The starting design is an 88-residue helical minibinder that rests its second and third helices on strands and loops of the YjcQ protein from an unclassified Collinsella.

Target sequence: MKLSRPFSMTSEKTRRKRGKRHGNATSTGNSSTASGASMAKNDYHVIVYRILLYLYTCLKGGEDVDPKRLDEIALAAGANERYWHYILCSLLDYGFISGAVRVEVDNTFDRVYGLDGACITPRGIEYLTDNSFMAKVRKFLKDAKDIAPFI

Starting binder sequence: EEEEEEEEEEEEAEEEEEGNAQYRNHMRWYRRRRAEAENEDEVLILIRFLRALLRQMPNMSPRMRRRIRRKIRRLRRRLRRLRARRAQ

Structure prediction before any mutation:
Amino acid sequence: MKLSRPFSMTSEKTRRKRGKRHGNATSTGNSSTASGASMAKNDYHVIVYRILLYLYTCLKGGEDVDPKRLDEIALAAGANERYWHYILCSLLDYGFISGAVRVEVDNTFDRVYGLDGACITPRGIEYLTDNSFMAKVRKFLKDAKDIAPFI
Amino acid sequence: EEEEEEEEEEEEAEEEEEGNAQYRNHMRWYRRRRAEAENEDEVLILIRFLRALLRQMPNMSPRMRRRIRRKIRRLRRRLRRLRARRAQ
Repeated sequence: MKLSRPFSMTSEKTRRKRGKRHGNATSTGNSSTASGASMAKNDYHVIVYRILLYLYTCLKGGEDVDPKRLDEIALAAGANERYWHYILCSLLDYGFISGAVRVEVDNTFDRVYGLDGACITPRGIEYLTDNSFMAKVRKFLKDAKDIAPFI
Repeated sequence: EEEEEEEEEEEEAEEEEEGNAQYRNHMRWYRRRRAEAENEDEVLILIRFLRALLRQMPNMSPRMRRRIRRKIRRLRRRLRRLRARRAQ
């Protein structure tokens, strides 16, 4: 539902404003080819890294999770609604995040709601810091640091 | 005067007093979405959300669970009213 706010439940004005700017030009172009890396913007591991890093930053700073920041990650990646919720569900299934709830919807994909209450788990922290795919994503983003979003 | 409305206001006050931050955040999310819900699909999502919360959220007291179950019952009544209007 919160992600679907930008896609369906969020005011149509908000969605139209983002689409009206051809907002993909910045998110699609600048640094994706700089390192010769094969990681696409919608790469599963890149999206997971950004989600977990944001939640970890919130945890360390004692800050509430802002669902708009998570929506920005989805939009920057160009992740369709089904893929976004698949990723969120897998984070819950692997125990990397907790507090949000998976909701079954008849004849369609499961959705994750309640992201305001989401928190990275100790297992998610370990994955973020010690996993080889996360290390590759971190290197990829560092190599593009002068032109990539800071968070 | 409506005892249901007074009970709802009391429930919402109790929800904000709960020490469990995740519960408070979910109840605020729920209250905001309930105020915005206008059609059957939106009400159904709220019912499913509350049921998912009962299954998935750890560390809920029996009192918290009872409040959530009462919300589900009210939403089911609202859903029936919406369906009755559509059938007209």

On binder helix 2, Q22 and H26 hydrogen-bond to the backbone of target G117 and G99 respectively, W29 lies against target Y113, and R32 forms a salt bridge with target D116. On helix 3, I45, F49, A52 and L53 cover a hydrophobic patch made of target V101 and Y113. Binder R48 pairs with target D106, and binder Q56 hydrogen-bonds to the backbone of target R102.

All structures and outcomes here are predictions about the interface, untested by experiment.

## Variant 1: H26Y/R32K

The calculation disfavors H26Y/R32K. The variant cannot be placed reliably on the target, so its contacts are unknown. Tyrosine may be too large for the site histidine occupies beside target G99 and G114, or lysine may pair less well with target D116.

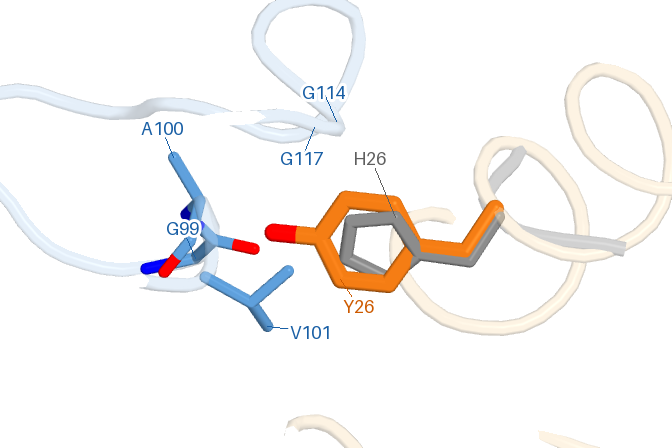
H26Y overlaid on the parent pose near target G99 and G114, with the old side chain gray, the new one orange and target residues blue. Each close-up shows one of several predicted models, with close polar atoms joined by dashes; a bond that most other predictions lack is treated as absent in the text.

## Variant 2: E36D/Q56N

E36D/Q56N is disfavored and yields no dependable pose. Both mutations shorten a side chain by one carbon. Binder E36 has no stable partner, whereas Q56 reaches target V101 and the R102 backbone, so lost reach at 56 is the likelier cause.

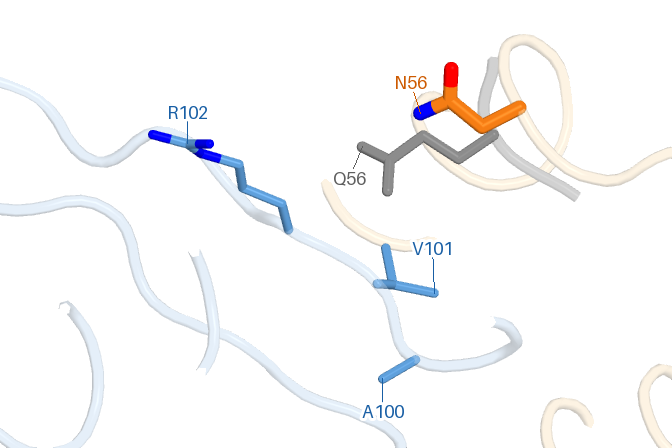
Q56N beside target A100, V101 and R102.

## Variant 3: R32E

R32E makes essentially no difference to the calculation and is not kept. Reversing the charge removes the salt bridge to target D116, which suggests that this pair contributes little.

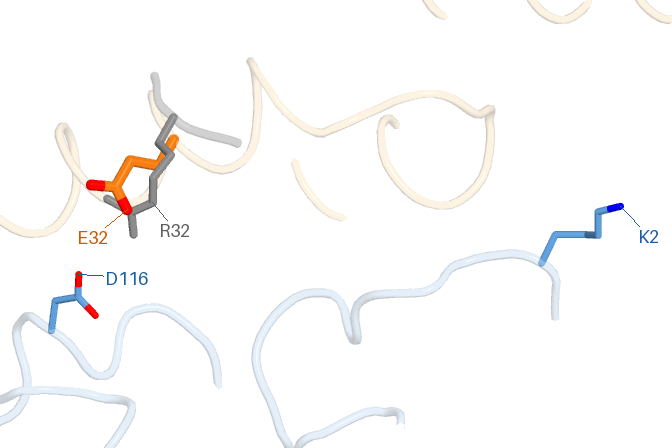
R32E with target K2 and D116.

## Variant 4: H26Q

H26Q is favored by the calculation and enters the parent sequence. Glutamine keeps histidine's hydrogen bond to target G99 and its packing against G114, and adds a bond to the G114 backbone. A flexible amide that both donates and accepts hydrogen bonds probably suits the exposed main chain of these glycines.

Elsewhere, binder F49 gains contact with target V103 as R48 loses it, while Q22 and A52 let go of target G117 and V101 respectively.

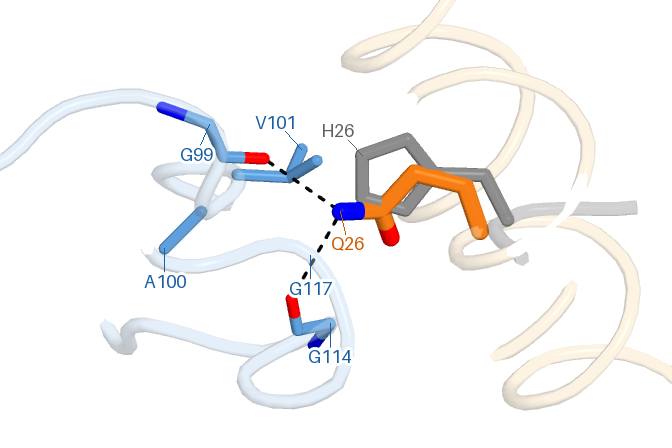
H26Q among target G99, V101, G114 and G117.

## Variant 5: E42D/R48K

The helix 3 pair E42D/R48K is favored and carried forward. Lysine preserves arginine's salt bridge with target D106, and neither acid at 42 has a consistent partner in this model. The contacts do not explain the gain.

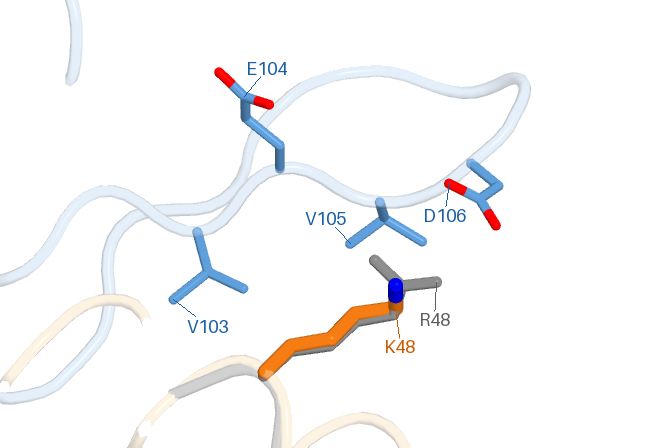
R48K alongside target V103 through D106.

## Variant 6: R33N/E36Q

The calculation favors R33N/E36Q, and both mutations join the parent sequence. Binder R33 only grazes target Y113, whereas N33 settles against target M9. Position 36 trades packing on target K2 for light contact with R5 and T10.

The binder also shifts, bringing its I45 and L46 onto target M9. Burying this methionine plausibly helps, though neither mutation can be credited alone.

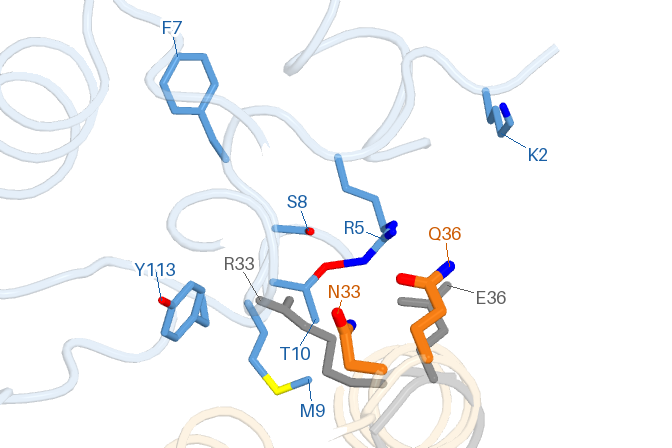
R33N/E36Q with target K2, R5, M9, T10 and Y113.

## Variant 7: R28H/A52Y

R28H/A52Y is strongly disfavored, and no reliable pose emerges. In the parent, binder R28 skims target D64, and A52 sits just off the target strand from V101 to V103. There may be no room for a tyrosine ring against that strand, although R28H could also contribute.

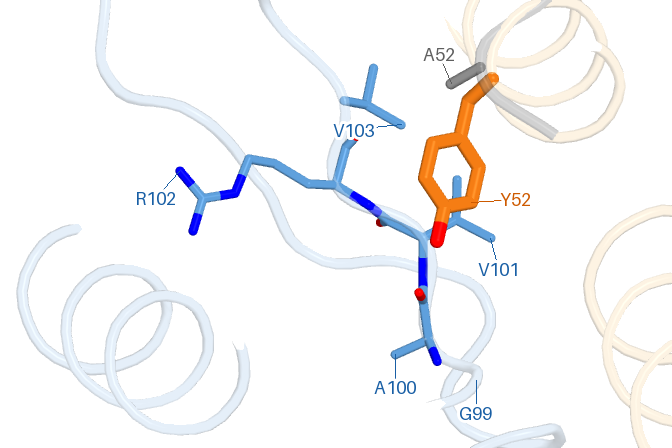
A52Y overlaid on the parent pose, facing target G99 through V103.

## Variant 8: Q22L/E38W

The calculation also strongly disfavors Q22L/E38W, leaving the binder's placement uncertain. Leucine cannot make the hydrogen bond to the target G117 backbone that Q22 shows again in the current parent. Tryptophan replaces a binder loop acid at the fringe of target K13. Either hydrophobic group may be a poor match for polar surroundings.

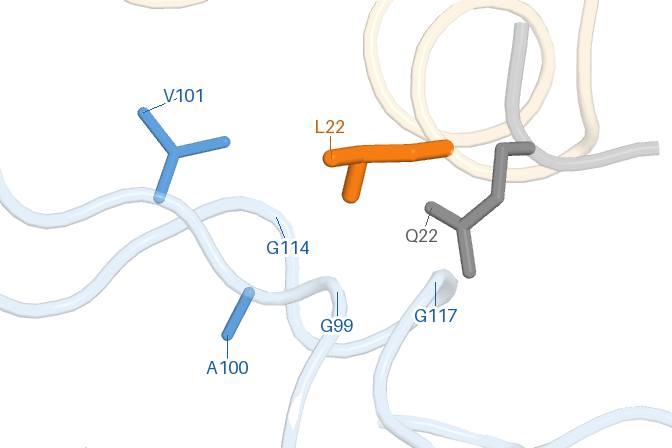
Q22L overlaid on the parent pose near target G99, G114 and G117.

## Variant 9: K48R/L53Y

K48R/L53Y is disfavored by a wide margin. Arginine retains the salt bridge to target D106, and tyrosine presses on target V101, which leucine only brushes. Binder Q22 and M57 also gain packing against target G99. These contacts do not account for the loss. Strain from the larger ring is one possibility, but the return to arginine may matter too.

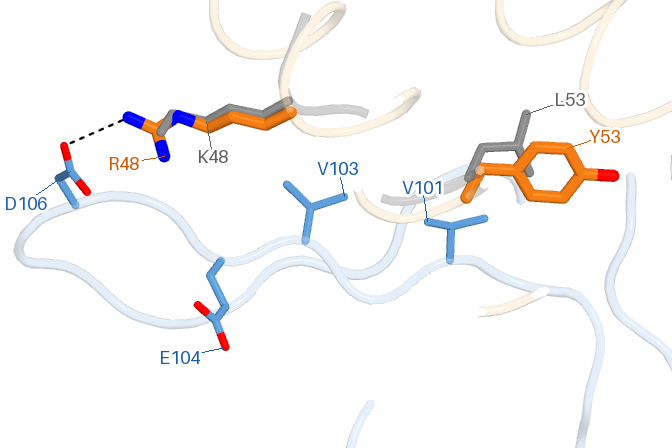
K48R/L53Y with target V101, V103, E104 and D106.

## Variant 10: Q22M/R28E

Relative to the parent sequence, Q22M/R28E is disfavored. Methionine exchanges the hydrogen bond to the target G117 backbone for packing on G99. Binder position 28 moves from the edge of target D64 to that of D116 and now shares their negative charge. The lost bond or charge repulsion could be responsible.

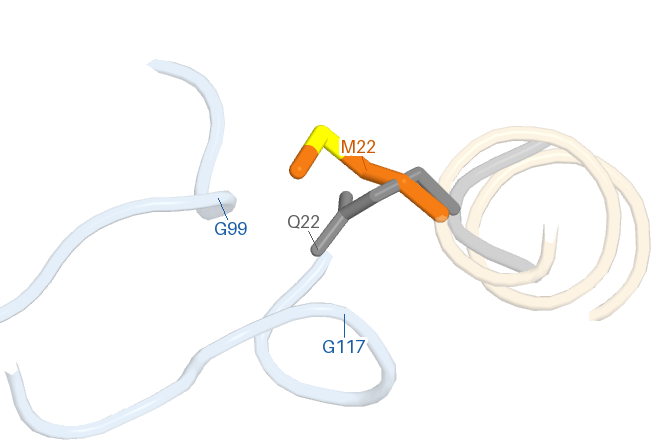
Q22M near target G99 and G117.

## Variant 11: Q36E/A37F

The calculation disfavors Q36E/A37F. Binder E36 gains a backbone hydrogen bond with target R5, but F37 loses alanine's slight contact with target M9 and finds no replacement. An aromatic ring left without a partner may outweigh the new bond.

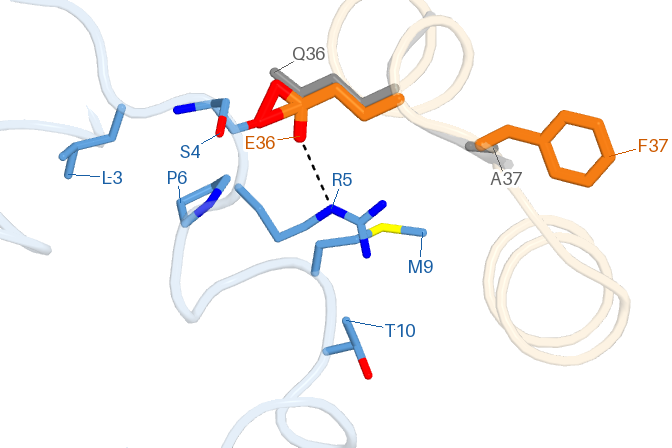
Q36E/A37F near target R5, M9 and T10.

## Variant 12: E15D/F49Y

E15D/F49Y is favored and becomes part of the parent sequence. Binder position 15, on helix 1, has no lasting target contact before or after. Y49 keeps phenylalanine's packing on target V101, V103 and Y113 but loses G114, while binder Q56 gains packing on target R102.

Its location makes F49Y the likelier contributor, although it is not tested alone and no hydrogen bond appears for the new hydroxyl.

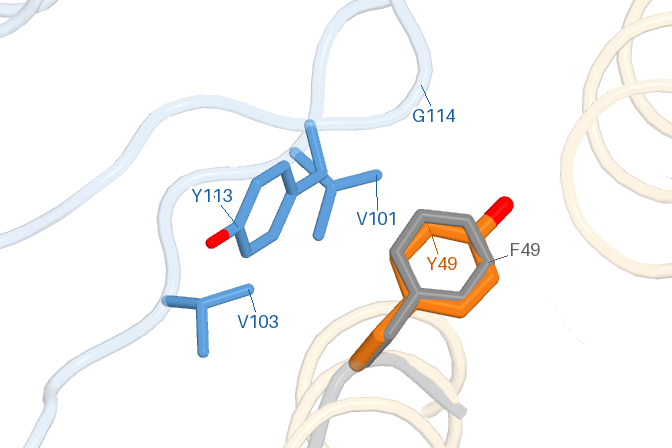
F49Y with target V101, V103, Y113 and G114.

## Variant 13: N39Y

The binder loop mutation N39Y is disfavored by the calculation. Neither residue engages the target consistently, so the contacts offer no explanation. Asparagine may better support the turn between helices 2 and 3.

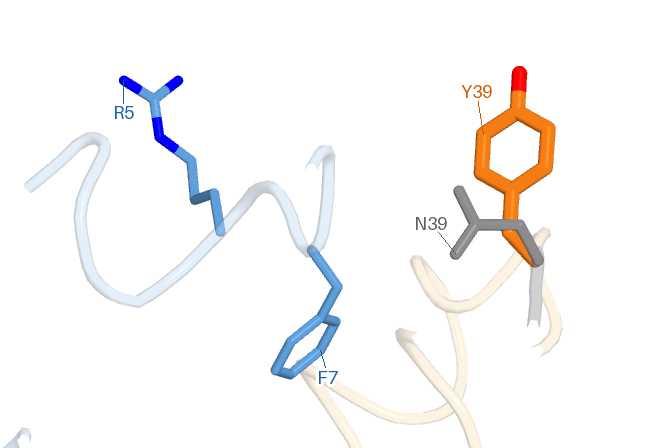
N39Y with target R5 and F7.

## Variant 14: Y49V

Y49V is heavily disfavored. Valine still touches target Y113 but no longer reaches V101 or V103. Binder A52 and K48 pick up those valines and Q22 hydrogen-bonds to target S98, without making up the loss. This single mutation suggests that position 49 needs a ring large enough to span the hydrophobic patch.

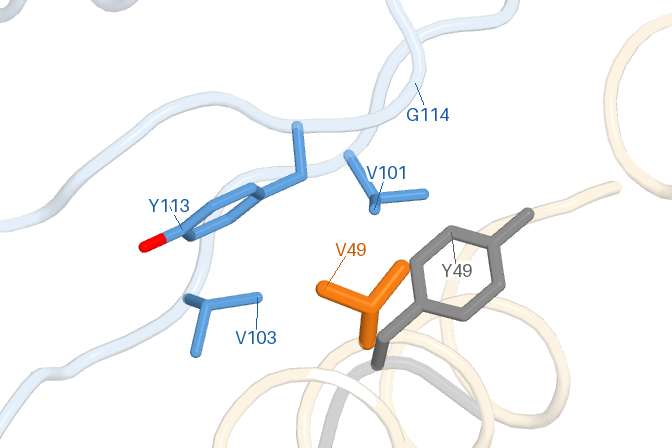
Y49V facing target V101, V103, Y113 and G114.

## Variant 15: Q22A/N25G

The calculation is indifferent to Q22A/N25G, so the parent sequence stands. Binder Q22 has no stable contact in this parent, and alanine merely grazes target G117. Glycine gives up most of N25's packing on target D116 and G117, while binder R28 gains contact with target D64. Neither amide seems essential here.

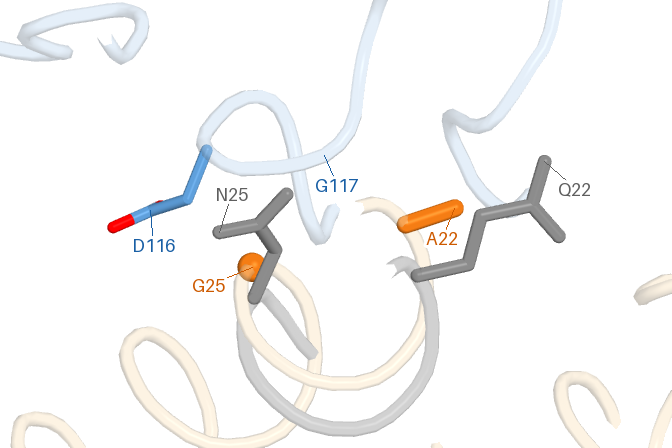
Q22A/N25G beside target D116 and G117.

## Variant 16: N25G/L44E

N25G/L44E is neither favored nor disfavored and is not adopted. Glycine again loosens contact with target D116 and G117, and binder position 44 has no regular partner as either residue. The binder repositions, with Q22 hydrogen-bonding to target S98 and R28 forming a salt bridge with target D64, which may offset the lost packing.

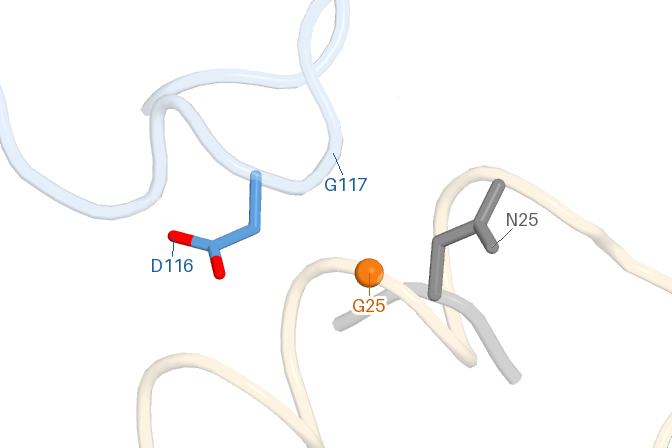
N25G next to target D116 and G117.

## The final design

The best design is variant 12, which carries E15D/H26Q/R33N/E36Q/E42D/R48K/F49Y. The calculation strongly favors it over the start and predicts its interface with confidence.

Final binder sequence: EEEEEEEEEEEEAEDEEEGNAQYRNQMRWYRRNRAQAENEDDVLILIKYLRALLRQMPNMSPRMRRRIRRKIRRLRRRLRRLRARRAQ

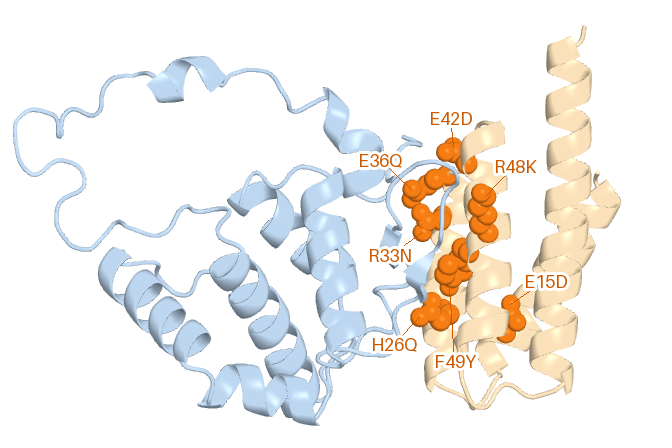
The final complex, with the target pale blue, the binder pale orange and side chains that differ from the start as orange spheres.

## What this target wants from a binder

The predictions favor an aromatic residue at binder position 49 spanning target V101, V103 and Y113, flanked by W29 on target Y113 and I45 on target M9 and Y113. They also favor glutamine at 26, bonding to the backbone of target G99 and G114. Binder Q56 plays a similar role at target R102, and the N33/Q36 pair accompanies a favored pose that covers target M9.

In the final model, binder K48 pairs with target D106, D42 with target R5, and R28 and R32 with target D116. The R32 charge appears dispensable, at least in the starting design, and N25 can give way to glycine in both pairs tried.

The predictions argue most directly against shrinking position 49 to valine or placing tyrosine at 39. Paired mutations give less certain warnings against aromatics at 26, 37, 38, 52 and 53, large hydrophobic residues at 22, histidine or glutamate at 28, and a shorter amide at 56.